# Designing a minibinder for an archaeal DUF167 protein

How can a small helical protein cover exposed hydrocarbon side chains while accommodating the charges beside them? That is the problem posed by this site on a DUF167 domain-containing protein from a Desulfurococcaceae archaeon, where leucines and isoleucines lie among arginines and glutamates. Every structure here, and every gain, loss or unchanged result, is a computed estimate rather than a measurement.

Target sequence: MPLSELRESILRAIRKNLSETGEGVTLIVRVETGSNESYLTIEGDELVFKTRETSESKLNAVLVGFLSRELRIPSSRIDVVYGHRSHIKRLLVRDVGIEDLEGRLLRAIKLI

Starting binder, 66 residues: SREFIDWVAIAEKLVENPNITYEEAKQILKELEEELKNTTDPEKRKVLEELIRQFKKKVEELEKQQ

Predicted complex (target, then binder):
Amino acid sequence: MPLSELRESILRAIRKNLSETGEGVTLIVRVETGSNESYLTIEGDELVFKTRETSESKLNAVLVGFLSRELRIPSSRIDVVYGHRSHIKRLLVRDVGIEDLEGRLLRAIKLI
Amino acid sequence: SREFIDWVAIAEKLVENPNITYEEAKQILKELEEELKNTTDPEKRKVLEELIRQFKKKVEELEKQQ
């Protein structure tokens, strides 16, 4: 696949998981536990966080910490707003534009 | 431009991807070489030349595995 087609495919998948709000941008992420490595990737049209963490009670904190480091956004601006006990989580990232967050996500994802 | 920045980021991910195939690496190298022919900006040319160097090395490594 040409690089430009791959870029468009990645951006389209990212954008499907983002929604603008009055406070910032919401982000939908599916969490997979017990991976050999911790990273964010794309599977189909989903943003997927693979994590070494196996404890369900720690997933929200682990995800927020990971996103804070990878996106270079203070963790105080990132909250899980839905799906606290679900592997499909919705987060609010405050005080960011959707195009800015999209670009940060593109640079943060790992391609498998 | 943002498109160029995104291209570079994607190429950098692919050269480090342990699952990239020989055919994929060759295709990307060809695309980078074609882009270099059409690029006059010295800063962009430097970035493309470095990526091309990295992909040539990757193609050589994968060829030995054929």
């Amino acid at each position: 696949m040409p690089l430009s087609e791959l870029r468009e495919s990645i951006l389209r998948a990212i954008r499907k998981n983002l929604s603008e709000t009055g406070e910032g941008v919401t982000l939908i992420v599916r969490v997979e536990t017990g991976s050999n490595e911790s990273y964010l990737t794309i599977e189909g049209d989903e943003l997927v966080f693979k994590t070494r963490e196996t404890s369900e009670s720690k997933l929200n904190a682990v995800l927020v910490g990971f996103l804070s480091r990878e996106l270079r956004i203070p963790s105080s601006r990132i909250d899980v707003v839905y799906g606290h006990r679900s592997h499909i989580k919705r987060l609010l990232v405050r005080d960011v534009g959707i195009e800015d967050l999209e670009g940060r996500l593109l640079r943060a994802i790992k391609l498998i | 431009s943002r498109e160029f920045i995104d291209w570079v980021a994607i190429a950098e991910k692919l050269v480090e991807n342990p699952n990239i195939t020989y055919e994929e690496a060759k295709q990307i190298l060809k695309e980078l070489e074609e882009e270099l022919k059409n690029t006059t900006d010295p800063e962009k040319r430097k970035v493309l030349e470095e990526l091309i160097r990295q992909f040539k090395k990757k193609v050589e490594e994968l060829e030995k595995q054929q």

Each design makes replacements in the binder's parent sequence, the best one so far, and is compared with it.

## The binder's first helix

Problem: What does K13->A + L14->F do to the starting binder?

Solution: The modelled interaction gets much weaker, and no reliable bound arrangement emerges. Binder K13 hydrogen-bonds to the backbone of target L106, R107 and I109, while binder L14 rests against target L111. Alanine cannot make those bonds and phenylalanine needs more room, so either could be responsible.

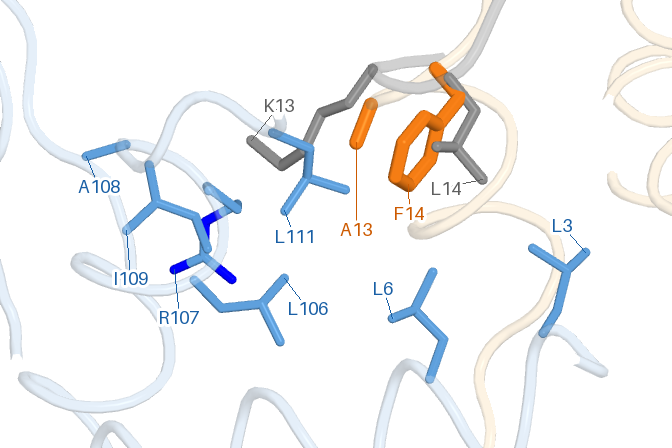
K13->A + L14->F is laid onto the parent's pose near target L106, R107, I109 and L111, with old side chains gray, new ones orange and target residues blue. Throughout, dashed lines are the polar contacts of just the one model drawn; some don't hold up in repeat predictions, and the text doesn't count them.

Problem: How does R2->Q + K13->E fare?

Solution: By the model, it is far less likely to bind, and its position is uncertain. Binder R2 sits near the like charge of target R7, which glutamine might relieve. Glutamate at 13, however, cannot donate hydrogen bonds to backbone carbonyls as lysine can, a plausible but unisolated cause.

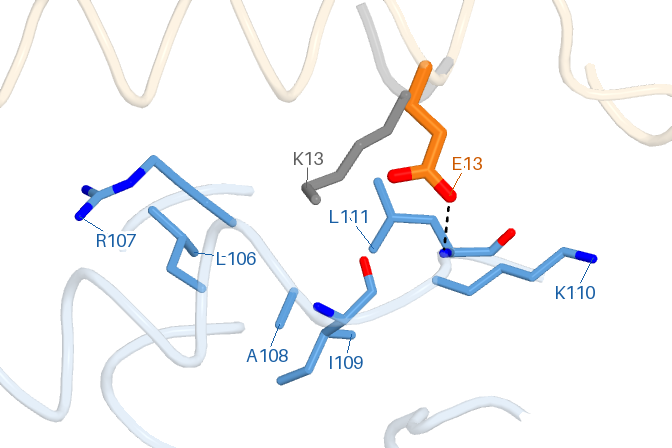
K13->E is shown beside target L106 through L111.

Problem: What follows from D6->E + V15->G?

Solution: The predicted interaction weakens greatly, leaving no dependable pose. Binder D6 touches target L106 and forms a salt bridge with target R7, and glutamate keeps its charge. Binder V15 has no steady target contact, but glycine's flexibility may destabilize the first helix.

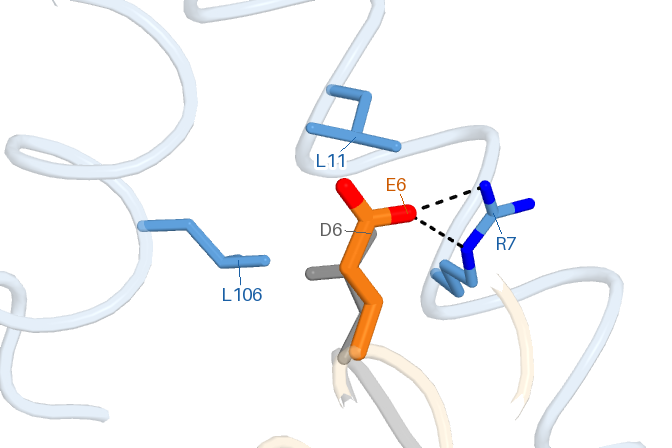
D6->E is shown with target R7, L11 and L106.

## Contacts from the first and second helices

Problem: What is the effect of A9->I + E24->R?

Solution: The modelled interaction gets stronger, and this becomes the parent sequence. Binder A9 only grazes target L106 and R107, whereas isoleucine settles against R107, whose long side chain offers hydrocarbon surface. In the second helix, E24 has no steady partner, but arginine lies against target M1 and hydrogen-bonds to its backbone. Either replacement, or both, may supply the gain.

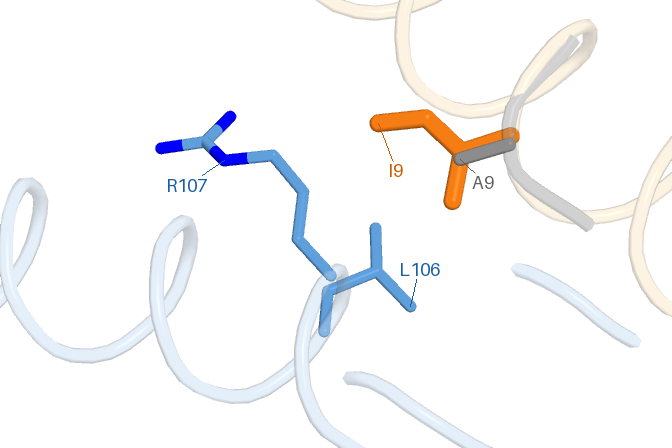
A9->I is shown next to target L106 and R107.

Problem: How does E3->Q + L14->F compare with this parent?

Solution: It is much less likely to bind, by the model. Binder residue 3 still leans on target R7, though without a complementary charge. Phenylalanine at 14 keeps leucine's contacts with target L6 and L111 and adds L3, but binder I10 loses target L6. The ring may displace its neighbor, although the lost charge could also matter.

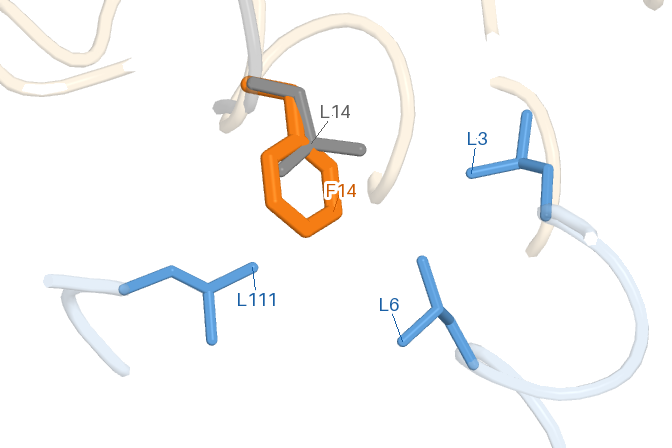
L14->F is shown among target L3, L6 and L111.

Problem: What happens with R2->Q + E31->K?

Solution: The computed interaction becomes much weaker. Binder R2 brushes target E99, E102 and G103, while glutamine finds no steady contact. Binder E31, in the second helix, touches target P2 and hydrogen-bonds to the backbone of L3, but lysine merely lies against L3. An acid can accept a bond from an exposed backbone NH and lysine cannot, which may explain part of the loss.

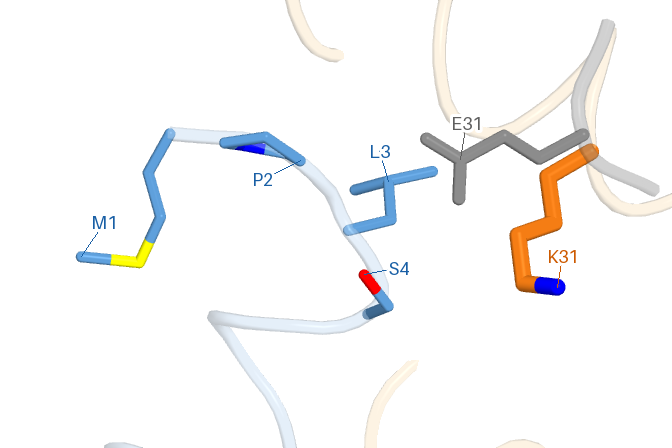
E31->K is shown beside target M1, P2, L3 and S4.

## Charged positions along the first helix

Problem: What does R2->K do alone?

Solution: The modelled interaction is about unchanged, and the parent stays. Lysine trades arginine's faint contacts for a place near the positive target R7, while binder N17 gains contact with target I112. In this parent, either basic residue seems acceptable at 2.

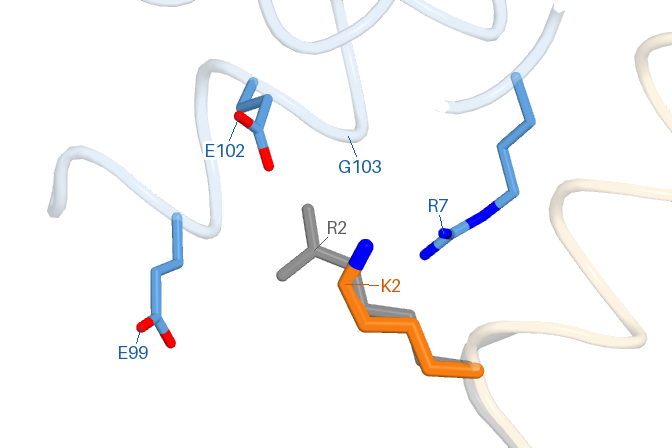
R2->K is shown with target R7, E99, E102 and G103.

Problem: What about K13->R?

Solution: The design is far less likely to bind, by the model, which cannot place it reliably. Arginine keeps the positive charge, so charge alone is insufficient. Lysine's compact tip probably fits the backbone of target L106, R107 and I109 in a way that a broad, flat guanidinium group cannot.

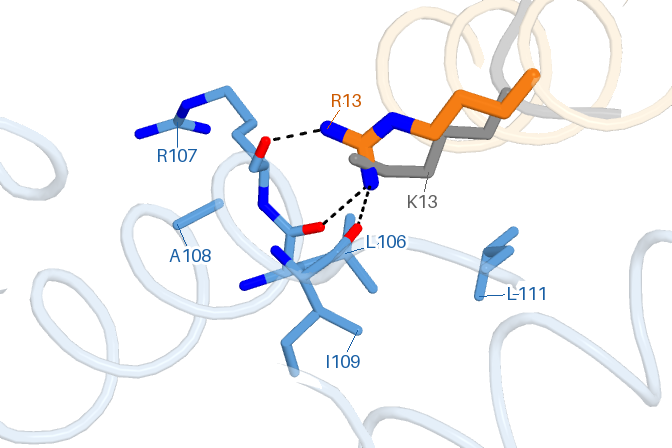
K13->R is shown beside target L106, R107, I109 and L111.

Problem: How does D6->E behave by itself?

Solution: The modelled interaction strengthens, giving a new parent sequence. Glutamate keeps the salt bridge to target R7 and the contact with L106, and its extra methylene extends its reach to target L11, though it also nears the negative E102. Binder R2 gains a salt bridge to target E99, and binder A11 and N17 meet target L3 and I112, respectively. This points to V15->G in the earlier paired loss, although that parent was different.

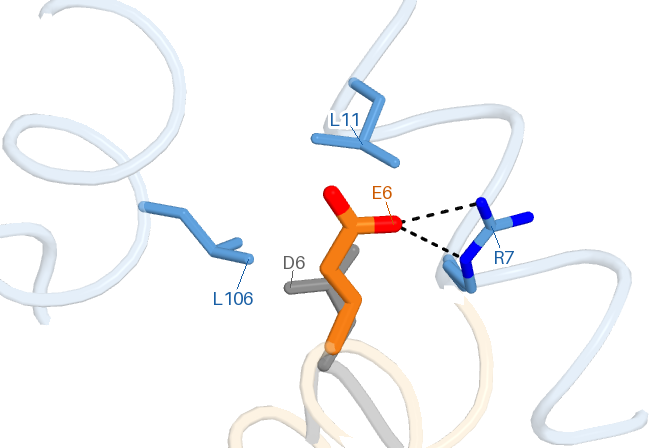
D6->E is shown among target R7, L11 and L106.

Problem: What results from K13->L?

Solution: Predicted binding gets much weaker, with no trustworthy placement. Leucine could imitate lysine's nonpolar contact with target I109 and L111, but its side chain cannot hydrogen-bond to the backbone. Together with the arginine result, this suggests that position 13 needs both lysine's shape and its amino group.

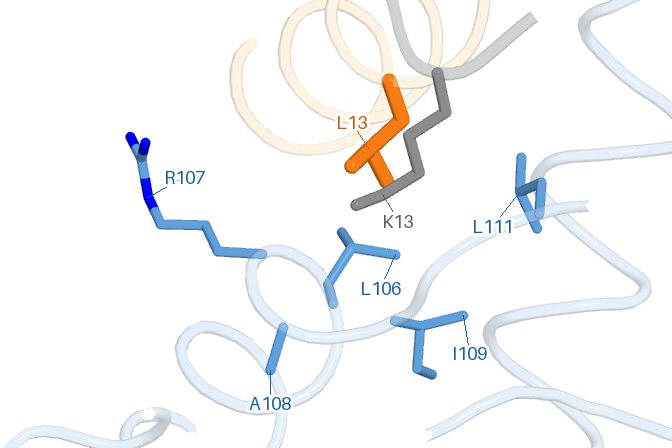
K13->L is shown near target L106, R107, I109 and L111.

## Around the target's N-terminal helix

Problem: What does L32->G do in the binder's second helix?

Solution: The modelled interaction gets far weaker. Binder L32 only skims target L3, and glycine has no steady contact, too small a change to explain the result. Elsewhere, binder I10 shifts from target L6 to L3, and binder A11 and N17 lose their contacts. Leucine may therefore support the fold that positions these residues.

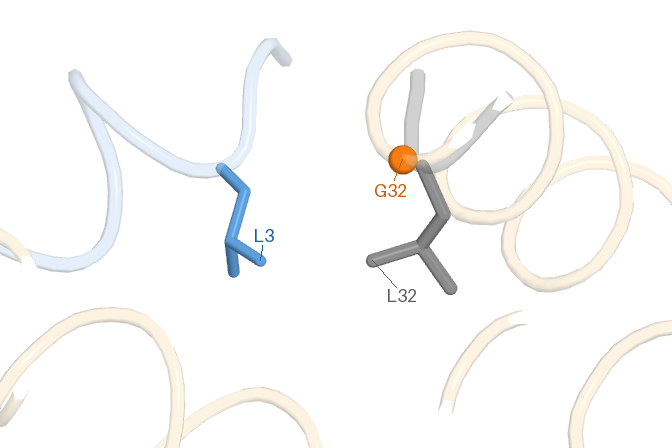
L32->G is shown near target L3.

Problem: How does I10->Y + E31->R fare?

Solution: By the model, binding is much less likely and the pose is unresolved. Binder I10 nestles among target L6, R7, I10 and L106, where tyrosine may be too bulky. Arginine at 31 also removes the acid that hydrogen-bonds to the backbone of target L3, so both replacements are suspect.

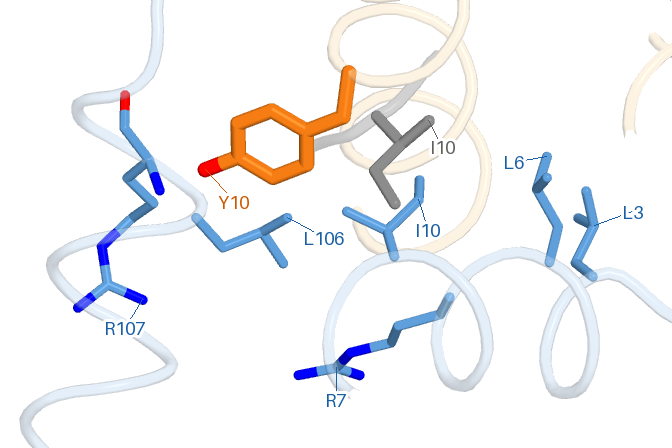
I10->Y is shown among target L3, L6, R7, I10 and L106.

Problem: What is the outcome of I10->Q?

Solution: The predicted interaction is much weaker, and no convincing complex forms. Glutamine would put a polar amide where isoleucine meets target L6, I10 and L106. These hydrocarbon side chains offer no hydrogen bonds, so burying the amide is probably costly.

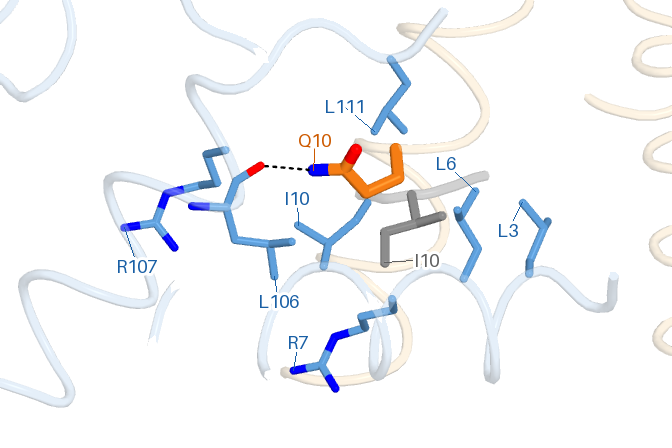
I10->Q is shown with target L3, L6, R7, I10 and L106.

Problem: What follows from R2->H + A11->Y?

Solution: The computed interaction weakens sharply. In this parent, binder R2 forms salt bridges with target E99 and E102, while the shorter, mostly neutral histidine makes no steady contact. Tyrosine at 11 touches target L3, as alanine does. Binder W7 gains target S4 and R7, but binder E6 loses its close fit against R7, and binder I10 loses target L6 and R7. Lost charge pairing, crowding or both may be responsible.

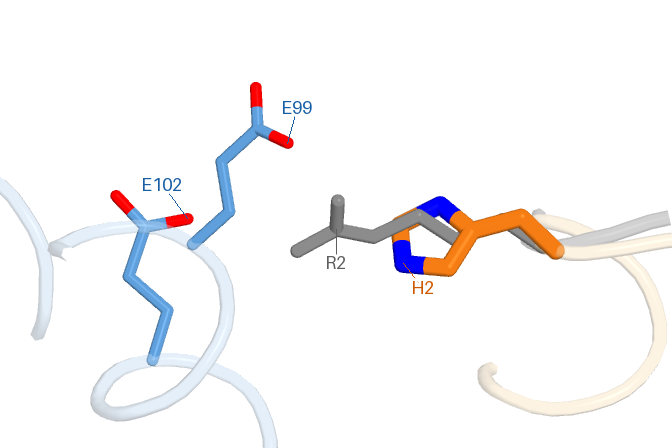
R2->H is shown with target E99 and E102.

## The binder's loop and helix side chains

Problem: What does N17->F + N19->D do in the loop after the first helix?

Solution: This design is far less likely to bind, by the model. Phenylalanine at 17 adds target L111 to asparagine's contact with I112, while aspartate at 19 loses a faint touch on I112. Binder E3 gains a salt bridge to target R7, and binder A11 loses target L3. These contacts do not explain so large a drop.

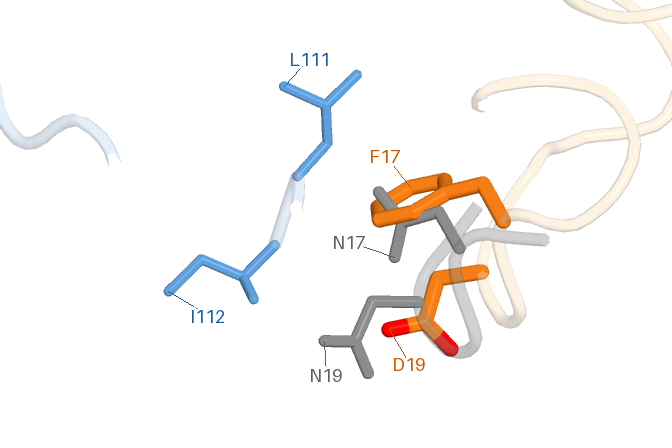
N17->F + N19->D is shown beside target L111 and I112.

Problem: What is the effect of I10->V + E50->N?

Solution: The modelled interaction gets stronger, and both replacements enter the parent sequence. Valine keeps target L6, R7 and I10 but gives up L106, which binder K13 now lies against. A smaller nonpolar side chain may let the helix seat better. Position 50, in the third helix, has no steady target contact before or after, though an indirect contribution remains possible.

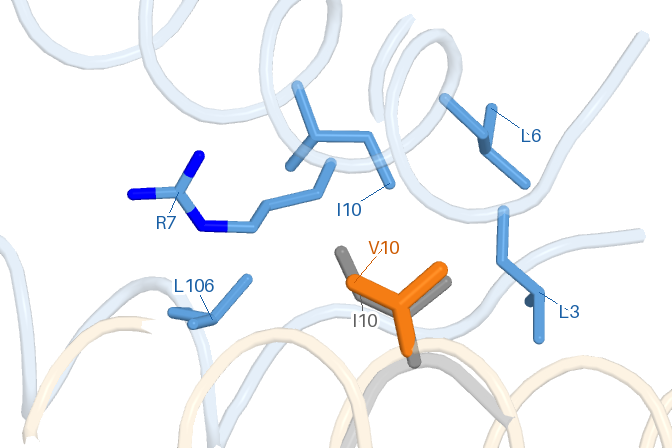
I10->V is shown among target L3, L6, R7, I10 and L106.

Problem: How does E3->T + I9->A compare?

Solution: The predicted interaction is weaker, so the parent stays. Binder E3 rests on target R7 and binder I9 on target L106 and R107, but the shorter replacements only graze R7 and R107, respectively. Binder V10 also loses target I10. Reduced coverage probably outweighs binder E6 moving away from the like charge of target E102.

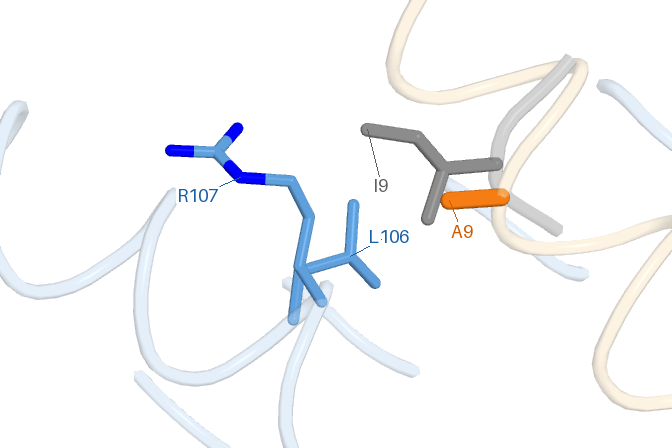
I9->A is shown beside target L106 and R107.

## What this target wants

The best design carries D6->E + A9->I + I10->V + E24->R + E50->N. By the model, it is far more likely to bind than the starting binder, and its interface is confidently predicted.

Final binder: SREFIEWVIVAEKLVENPNITYERAKQILKELEEELKNTTDPEKRKVLENLIRQFKKKVEELEKQQ

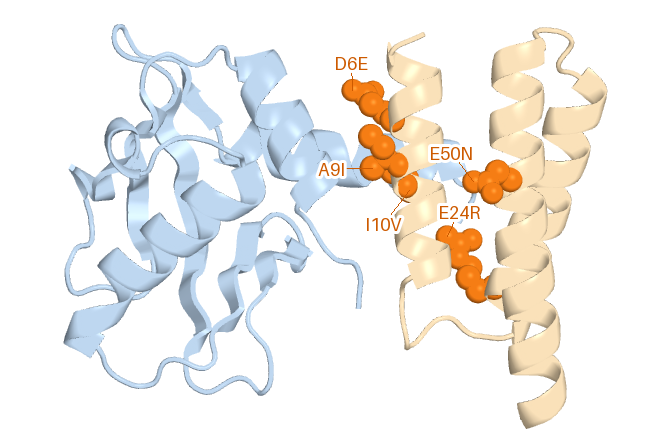
The final complex shows the target in pale blue, the binder in pale orange and side chains that differ from the start as orange spheres.

The predictions favor lysine at binder position 13, bonding to the backbone of target L106, R107 and I109, and a compact nonpolar residue at 10, against target L6, R7 and I10. They prefer glutamate to aspartate at 6 for pairing with target R7. With less certainty, because these were changed in pairs, they favor binder E3 against target R7, I9 over target L106 and R107, and L14 against target L6 and L111.

At the edges, the predictions support a basic residue at binder position 2 near target E99 and E102, binder R24 at target M1, and binder E31 at the backbone of target L3. They disfavor arginine or leucine at 13, glutamine at 10 and glycine at 32. Paired replacements also caution against glycine at 15, a positive charge at 31, and aromatic rings at 10, 11, 14 or 17, even where a ring adds contacts.